Interviewer: The target is the copper-sensing transcriptional repressor RicR from Mycobacterium tuberculosis: TAAHGYTQQKDNYAKRLRRVEGQVRGIARMIEEDKYCIDVLTQISAVTSALRSVALNLLDEHLSHCVTRAVAEGGPGADGKLAEASAAIARLVRS

The starting antibody Fv, numbered sequentially along each chain, is: VH: EVQLVQSGAEVKKPGESLKISCKGSGYTFTDSYIGWVRQMPGKGLEWMGMIDLDFGGIYYSEKFKVQVTISADKSISTAYLQWSSLKASDTAMYYCARDDINLGDAFPYWGQGTLVTVSS VL: DIVMTQTPLSLSVTPGQPASISCRSSQSITDSDGDNYLHWYLQKPGQSPQLLIYEASKRASGVPDRFSGSGSGTDFTLKISRVEAEDVGVYYCMQSWEPPYTFGQGTKVEIK

The two are predicted to dock like this:
Amino acid sequence: TAAHGYTQQKDNYAKRLRRVEGQVRGIARMIEEDKYCIDVLTQISAVTSALRSVALNLLDEHLSHCVTRAVAEGGPGADGKLAEASAAIARLVRS
Amino acid sequence: EVQLVQSGAEVKKPGESLKISCKGSGYTFTDSYIGWVRQMPGKGLEWMGMIDLDFGGIYYSEKFKVQVTISADKSISTAYLQWSSLKASDTAMYYCARDDINLGDAFPYWGQGTLVTVSS
Amino acid sequence: DIVMTQTPLSLSVTPGQPASISCRSSQSITDSDGDNYLHWYLQKPGQSPQLLIYEASKRASGVPDRFSGSGSGTDFTLKISRVEAEDVGVYYCMQSWEPPYTFGQGTKVEIK
């Protein structure tokens, strides 16, 4: 029962997502106040970038954890973890 | 030690452009925002906006979004506040500050301030 | 925008006496975990603001324990148990619940 690759940084990731949550609340307020559409789109782009930053950090930590453990264990476990990581990277790139 | 060093005081005339800077140093500059705060003579603090040095997301207070441009140069850890055409009402002290996600996005680090005086 | 209202706007305090400053937000700034996105700053004469209290009740590094904060939801209080000469200046609350972040009007604290 190995820990997930991001468990060591859980509090930091939660705080990052809380910050993003506040930023989304700000965008919702802009809409409620009938702010200029382009300004709203600019803020959506900023939030999307912030979310992608969290996603990349999660992936990076996951890869580091999985690779380190797979190297220690060797064999089919290493192959499985690499495949999982590759699939996650592909999904993120397509998003 | 995190430090924020702002560019020096400016004396300008109405209609002139101006760009002031805030250079950060110390530990990690990532995962933080640089905010700009105005203080008009004898008045309180006003949050103008902030910028993410990593991904460039910019948030403006509505009052300031058409008056100033916030930008950054990540490669030298520097944020900027810029006017294309100054007005006398822009006379104020301008602070930059860095937030800290671990402190609830409070601003524990502040620059020394840049006094901008605009007079005809 | 979330409006932050401080009371009083001015305090004149005898050295060694306590002081109390109230900050009220126009909407709750407490999250589901109970964390408060309310911070207190002191601006001493001629200086940049400095963080005193973050998340309503937590003292920033180097801040003396005579400063304390409390509150949740929309009502927050900063207390100074014994005001000293070095505590003069203007105290501001600020919310970081959502952009645009906003400050209270400030409370000027003087020694009489």

Designer: Every structure and binding outcome here is a prediction, with no experimental measurement behind it.

Interviewer: VH D31 pairs with RicR's R16, VH Y59 touches its Q23 and Q43, VH I101 its K15, R16 and R19, and VL W97 its R25. Is VH D31Q/Y59L/I101S with VL W97E worse at binding than the start?

Designer: No, it is predicted to be equivalent, so the start remains the working design. VL E97 forms salt bridges with RicR's R18 and R25, but those from VH D31, VH D105 and VL D33 disappear. The gains and losses may cancel.

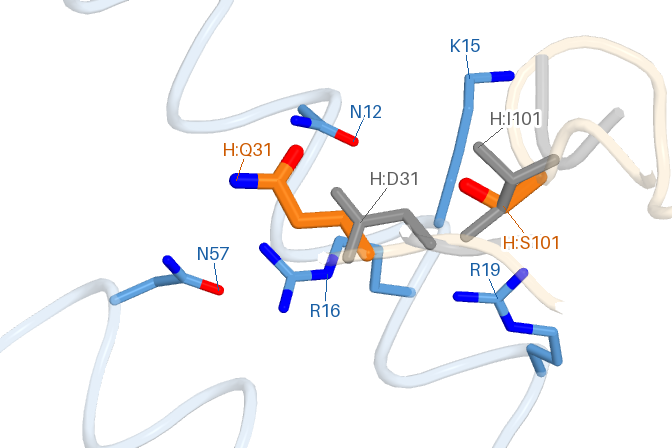
VH D31Q/I101S near RicR's K15, R16 and R19, with old side chains gray, new ones orange and target residues blue. In every panel, a dashed line is a polar contact in that particular model; the discussion ignores those that don't recur across predictions.

Interviewer: VH D105 pairs with RicR's R19, and VL E98 with its R29. With VH I101E/D105F and VL W97M/E98D, would the complex be more or less stable?

Designer: Less stable, as modelled. VH E101 pairs with RicR's R16 and VL D98 with its R25 and R29. That probably fails to repay the lost charge at VH 105 and the lost tryptophan packing.

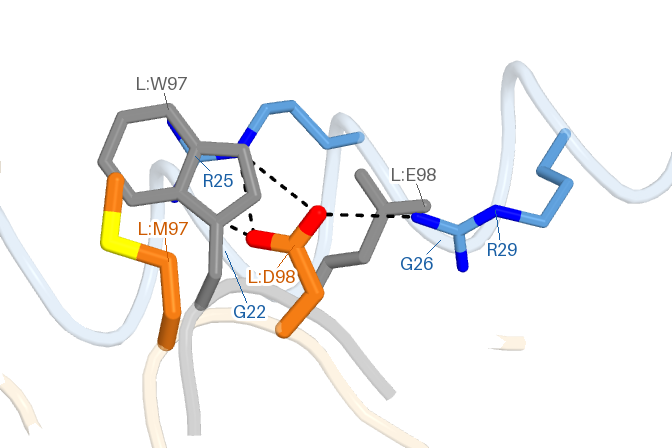
VL W97M/E98D near RicR's R25 and R29.

Interviewer: VH F55 rests on RicR's S53, while VL Y101 has no lasting contact. What does VH F55Y with VL Y101I do to binding?

Designer: Predicted binding holds steady, and neither is kept. VH Y55 adds a backbone hydrogen bond to RicR's S49 and reaches its L56, so another aromatic ring seems tolerated.

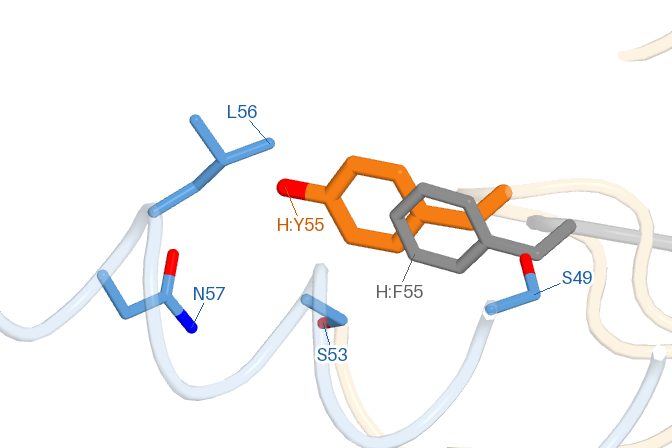
VH F55Y near RicR's S49, S53 and L56.

Interviewer: VH I58's backbone bonds to RicR's Q43, while VH D52 and VL I29 lack steady contacts. Is VH D52N/F55Y/I58T with VL I29L a worse binder?

Designer: No, it is predicted to be better and becomes the working design. VH Y55 lies across RicR's S49, A50 and S53, VH T58 keeps the backbone bond, and VH N52 grazes the target's R19, which gains a salt bridge from VH D31. Broader packing and that bridge may help, but no single mutation can be credited.

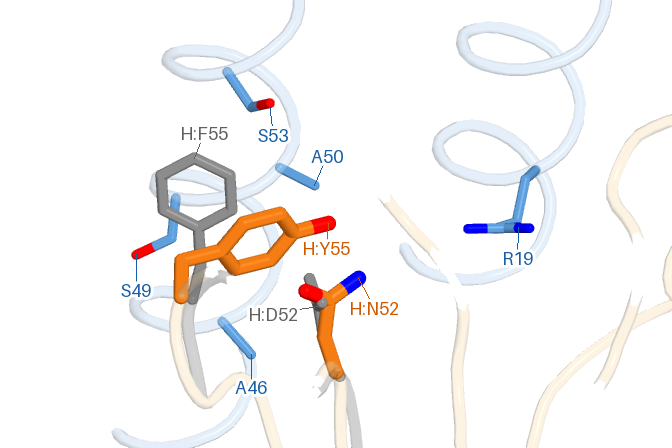
VH D52N/F55Y near RicR's R19, S49, A50 and S53.

Interviewer: VH F29S/I101E with VL W97L/E98N changes a noncontacting phenylalanine and residues touching RicR's K15, R16, R19, R25 and R29. More or less stable?

Designer: Far less stable, by prediction. VH E101 trades packing for a bridge to RicR's R19. VL L97 still covers the target's R25, but its R29 loses both the VL E98 bridge and the VL Q27 hydrogen bond, a plausible source of the damage.

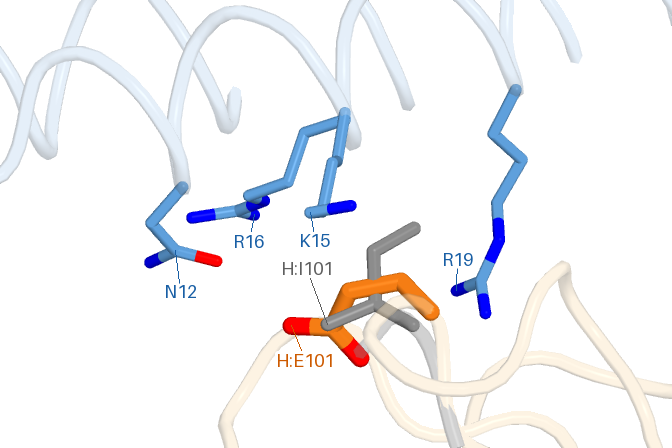
VH I101E near RicR's K15, R16 and R19.

Interviewer: Neither VL N36 nor VL S96 steadily touches the target. What does VL N36S/S96N do?

Designer: It slightly strengthens predicted binding, and both mutations carry forward. Neither new residue makes a lasting contact, so the effect is presumably indirect. VL Y37 settles against RicR's R18 as two polar contacts there vanish, and VH N102 bonds to its K15.

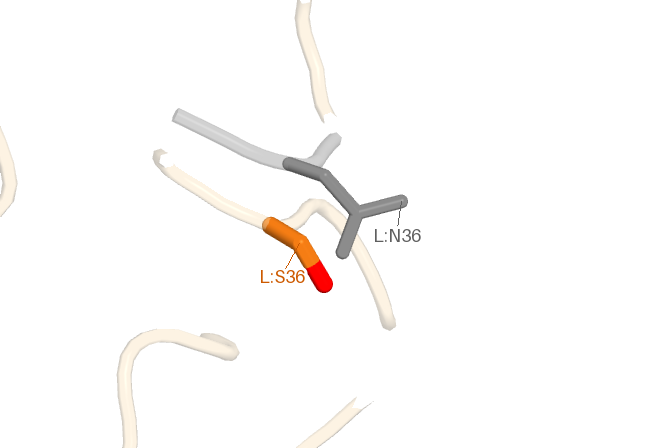
VL N36S, with no target residue close enough to draw.

Interviewer: Besides that VH N102 bond, VH G57 grazes RicR's A46. Is VH F29S/G57A/N102D with VL Y101I worse than the working design?

Designer: No, it is computed to be equivalent and is not adopted. VH A57 sets a methyl against RicR's A46, and VH D102 forms a salt bridge with its K15. These look favorable, so the contacts don't explain the tie.

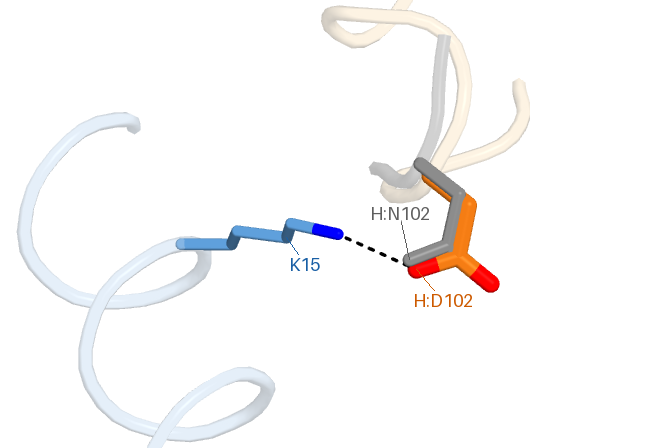
VH N102D near RicR's K15.

Interviewer: VH Y55 covers RicR's S49, A50 and S53, and VL W97 its R25. Would VH Y55D/N102D with VL S36N/W97Y make the complex more or less stable?

Designer: Less stable, in the prediction. VL Y97 preserves the tryptophan's contacts, but VH D55 touches only RicR's S49. VH D102 pairs with the target's K15 while nearing its acidic D11. Lost ring packing and charge repulsion may both contribute.

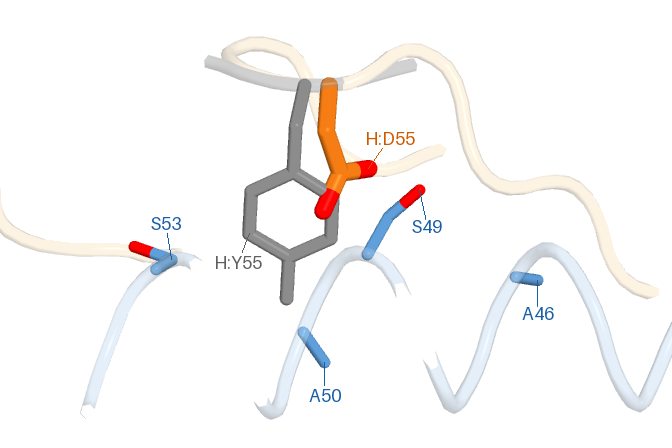
VH Y55D near RicR's S49, A50 and S53.

Interviewer: VH L53P/Y55D/I101E/D105N replaces a noncontacting leucine, that same tyrosine, and two residues touching RicR's K15, R16 and R19. What happens to binding?

Designer: It is expected to weaken. VH D55 hydrogen-bonds to RicR's S49 and A50, and VH E101 pairs with its R16. However, the target's R19 loses its bridges from VH D105 and VH D31. The new polar contacts apparently cannot replace those and the ring.

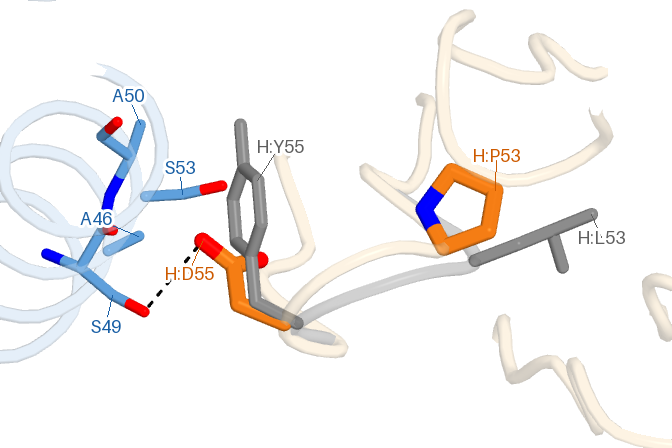
VH L53P/Y55D near RicR's S49, A50 and S53.

Interviewer: VL D35 pairs with RicR's R18, and VL P99 rests on its Q23. Is VH I101Q/D105E with VL D35W/P99Y a worse binder?

Designer: Yes, it is predicted to be far worse. VH E105 keeps the charge yet loses RicR's R19, suggesting that side-chain length matters. VL W35 swaps a salt bridge for packing, and VL Y99 bonds to the target's G22 backbone instead of resting on Q23. Any of these could contribute.

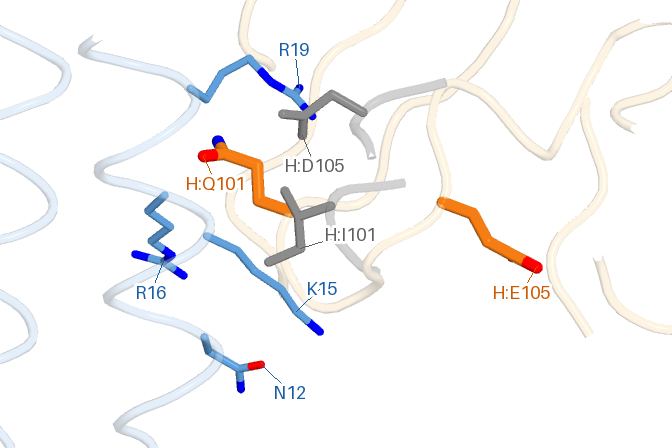
VH I101Q/D105E near RicR's K15, R16 and R19.

Interviewer: VH Y55N/D105Y/P108V with VL W97Y alters a noncontacting proline and residues touching RicR's S53 patch, R19 and R25. Does stability rise or fall?

Designer: Modelled stability falls. VH N55 reaches only RicR's S49, and VH Y105 lies against its R19 without balancing the charge. Even a neutral polar residue seems a poor substitute for the VH 55 ring, though its effect isn't isolated.

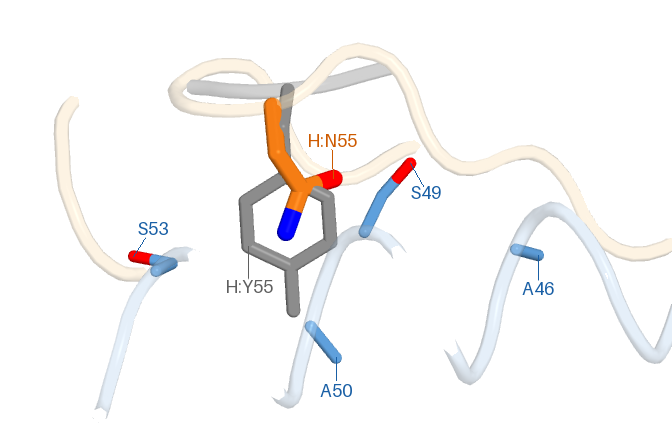
VH Y55N near RicR's S49, A50 and S53.

Interviewer: VH Y33 lies against RicR's R19 and hydrogen-bonds to its Q23, which VL P99 also touches. What does VH Y33D/I101T/D105Y with VL P99N do?

Designer: It greatly weakens predicted binding. VH D33 bridges to RicR's R19, but the bridges from VH D31 and VH D105 go, as do both those contacts with the target's Q23. Wider packing by VH Y105 apparently cannot compensate.

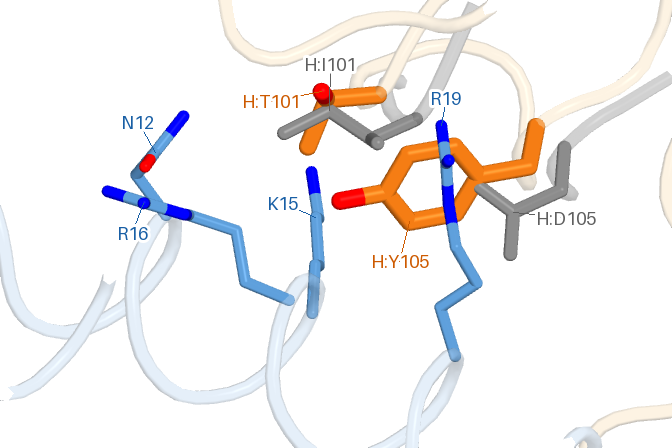
VH I101T/D105Y near RicR's K15, R16 and R19.

Interviewer: VH G57 grazes RicR's A46, VH N102 bonds to its K15, and VH F29 and VL D33 have no steady partner. Is VH F29S/G57A/N102D with VL D33K worse?

Designer: No, it is predicted to be slightly better and becomes the working design. VH A57 meets RicR's A46 and VH D102 pairs with its K15. The same VH mutations only tied alongside VL Y101I, so the VL choice seems to tip the balance. VL K33 makes no lasting contact that would explain why.

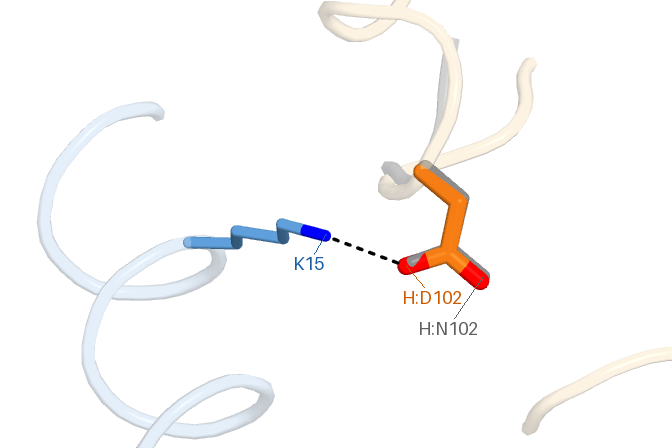
VH N102D beside RicR's K15.

Interviewer: VH A57 touches RicR's A46 and VH T58 its Q43, while VL S36 and VL Y101 lack steady contacts. Would VH A57G/T58I with VL S36N/Y101I give a more or less stable complex?

Designer: Less stable, as computed. VH I58 retains the backbone bond, but VH G57 hardly reaches RicR's A46 and VH I101 slips off its R16. Looser packing is a possible cause.

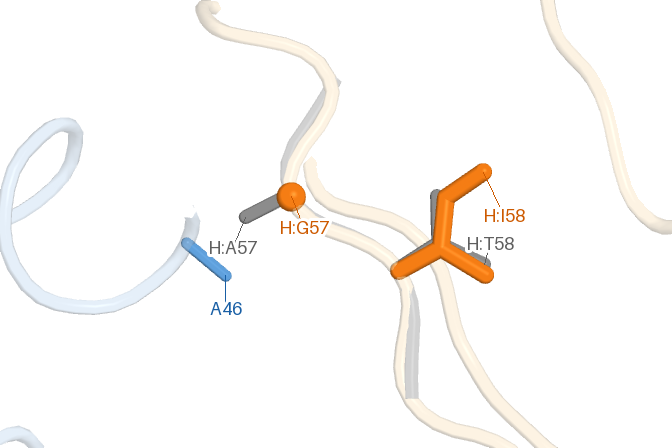
VH A57G/T58I near RicR's A46.

Interviewer: VH T30D/I101E with VL W97L/E98N changes a noncontacting threonine and residues touching RicR's K15, R16, R25 and R29. How does binding respond?

Designer: It is predicted to weaken sharply. VH E101 pairs with RicR's R16, but VL N98 cannot form a salt bridge with its R29, and VH T58 loses its backbone bond. Both variants sharing the last three mutations fare badly, which implicates that group without singling one out.

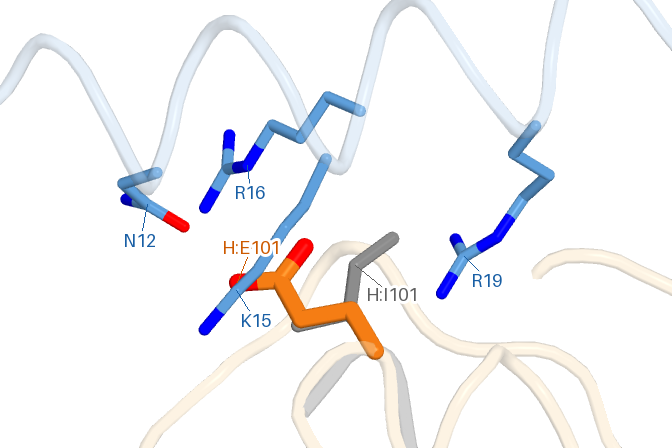
VH I101E beside RicR's K15, R16 and R19.

Interviewer: VH Y55 covers RicR's S53 patch, VH I101 its K15 and R16, and VH D105 its R19, while VL S32 has no steady partner. Is VH Y55D/I101L/D105Y with VL S32K worse?

Designer: Yes, predicted binding is worse. VH L101 and VH Y105 pack broadly along the basic helix, but RicR's R19 loses salt bridges and VH D55 offers only a hydrogen bond to its S49. VL K33 also approaches the target's R18. Extra packing probably cannot offset poorer charge matching and the missing ring.

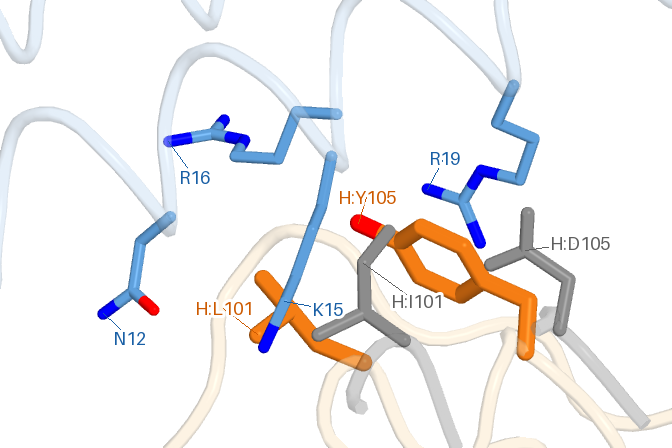
VH I101L/D105Y near RicR's N12, K15, R16 and R19.

Interviewer: Which design is best overall?

Designer: The one carrying VH F29S/D52N/F55Y/G57A/I58T/N102D and VL I29L/D33K/N36S/S96N. It is predicted to bind far better than the start, with moderate confidence in the modelled interface: VH: EVQLVQSGAEVKKPGESLKISCKGSGYTSTDSYIGWVRQMPGKGLEWMGMINLDYGATYYSEKFKVQVTISADKSISTAYLQWSSLKASDTAMYYCARDDIDLGDAFPYWGQGTLVTVSS VL: DIVMTQTPLSLSVTPGQPASISCRSSQSLTDSKGDSYLHWYLQKPGQSPQLLIYEASKRASGVPDRFSGSGSGTDFTLKISRVEAEDVGVYYCMQNWEPPYTFGQGTKVEIK

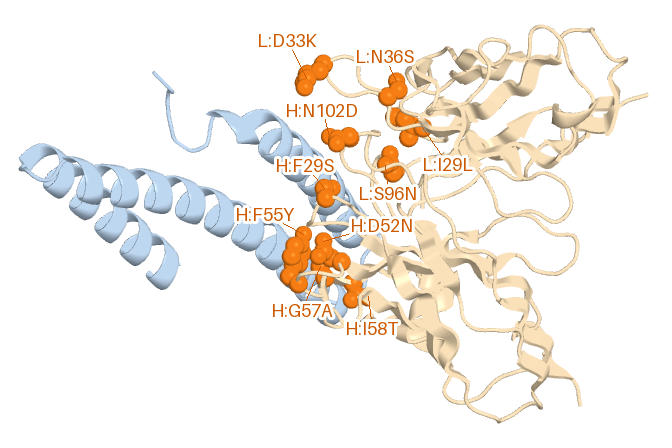
The final complex, with RicR pale blue, the binder pale orange and side chains that differ from the start as orange spheres.

Interviewer: What does RicR want from a binder?

Designer: The predictions favor acids facing its basic residues: VH D31, D99 and D105 around RicR's R19, VH D102 at its K15, VL E55 at its R18 and VL E98 at its R29. In the framework, VH E62 and K65 pair with the target's K35 and D39.

They also favor an aromatic ring at VH 55 over RicR's small S49, A50 and S53 side chains, and a methyl at VH 57 against its A46. VH Y33, VH Y59 and VL P99 surround the target's Q23, while VH I101 and VL W97 pack against long basic side chains.

They disfavor variants that put small polar residues at VH 55 or replace VH D105, VL E98 or VL P99. Extra acid is not automatically useful, since every variant with VH I101E is predicted to bind worse despite a new salt bridge. Because mutations always come in groups, these preferences remain inferences.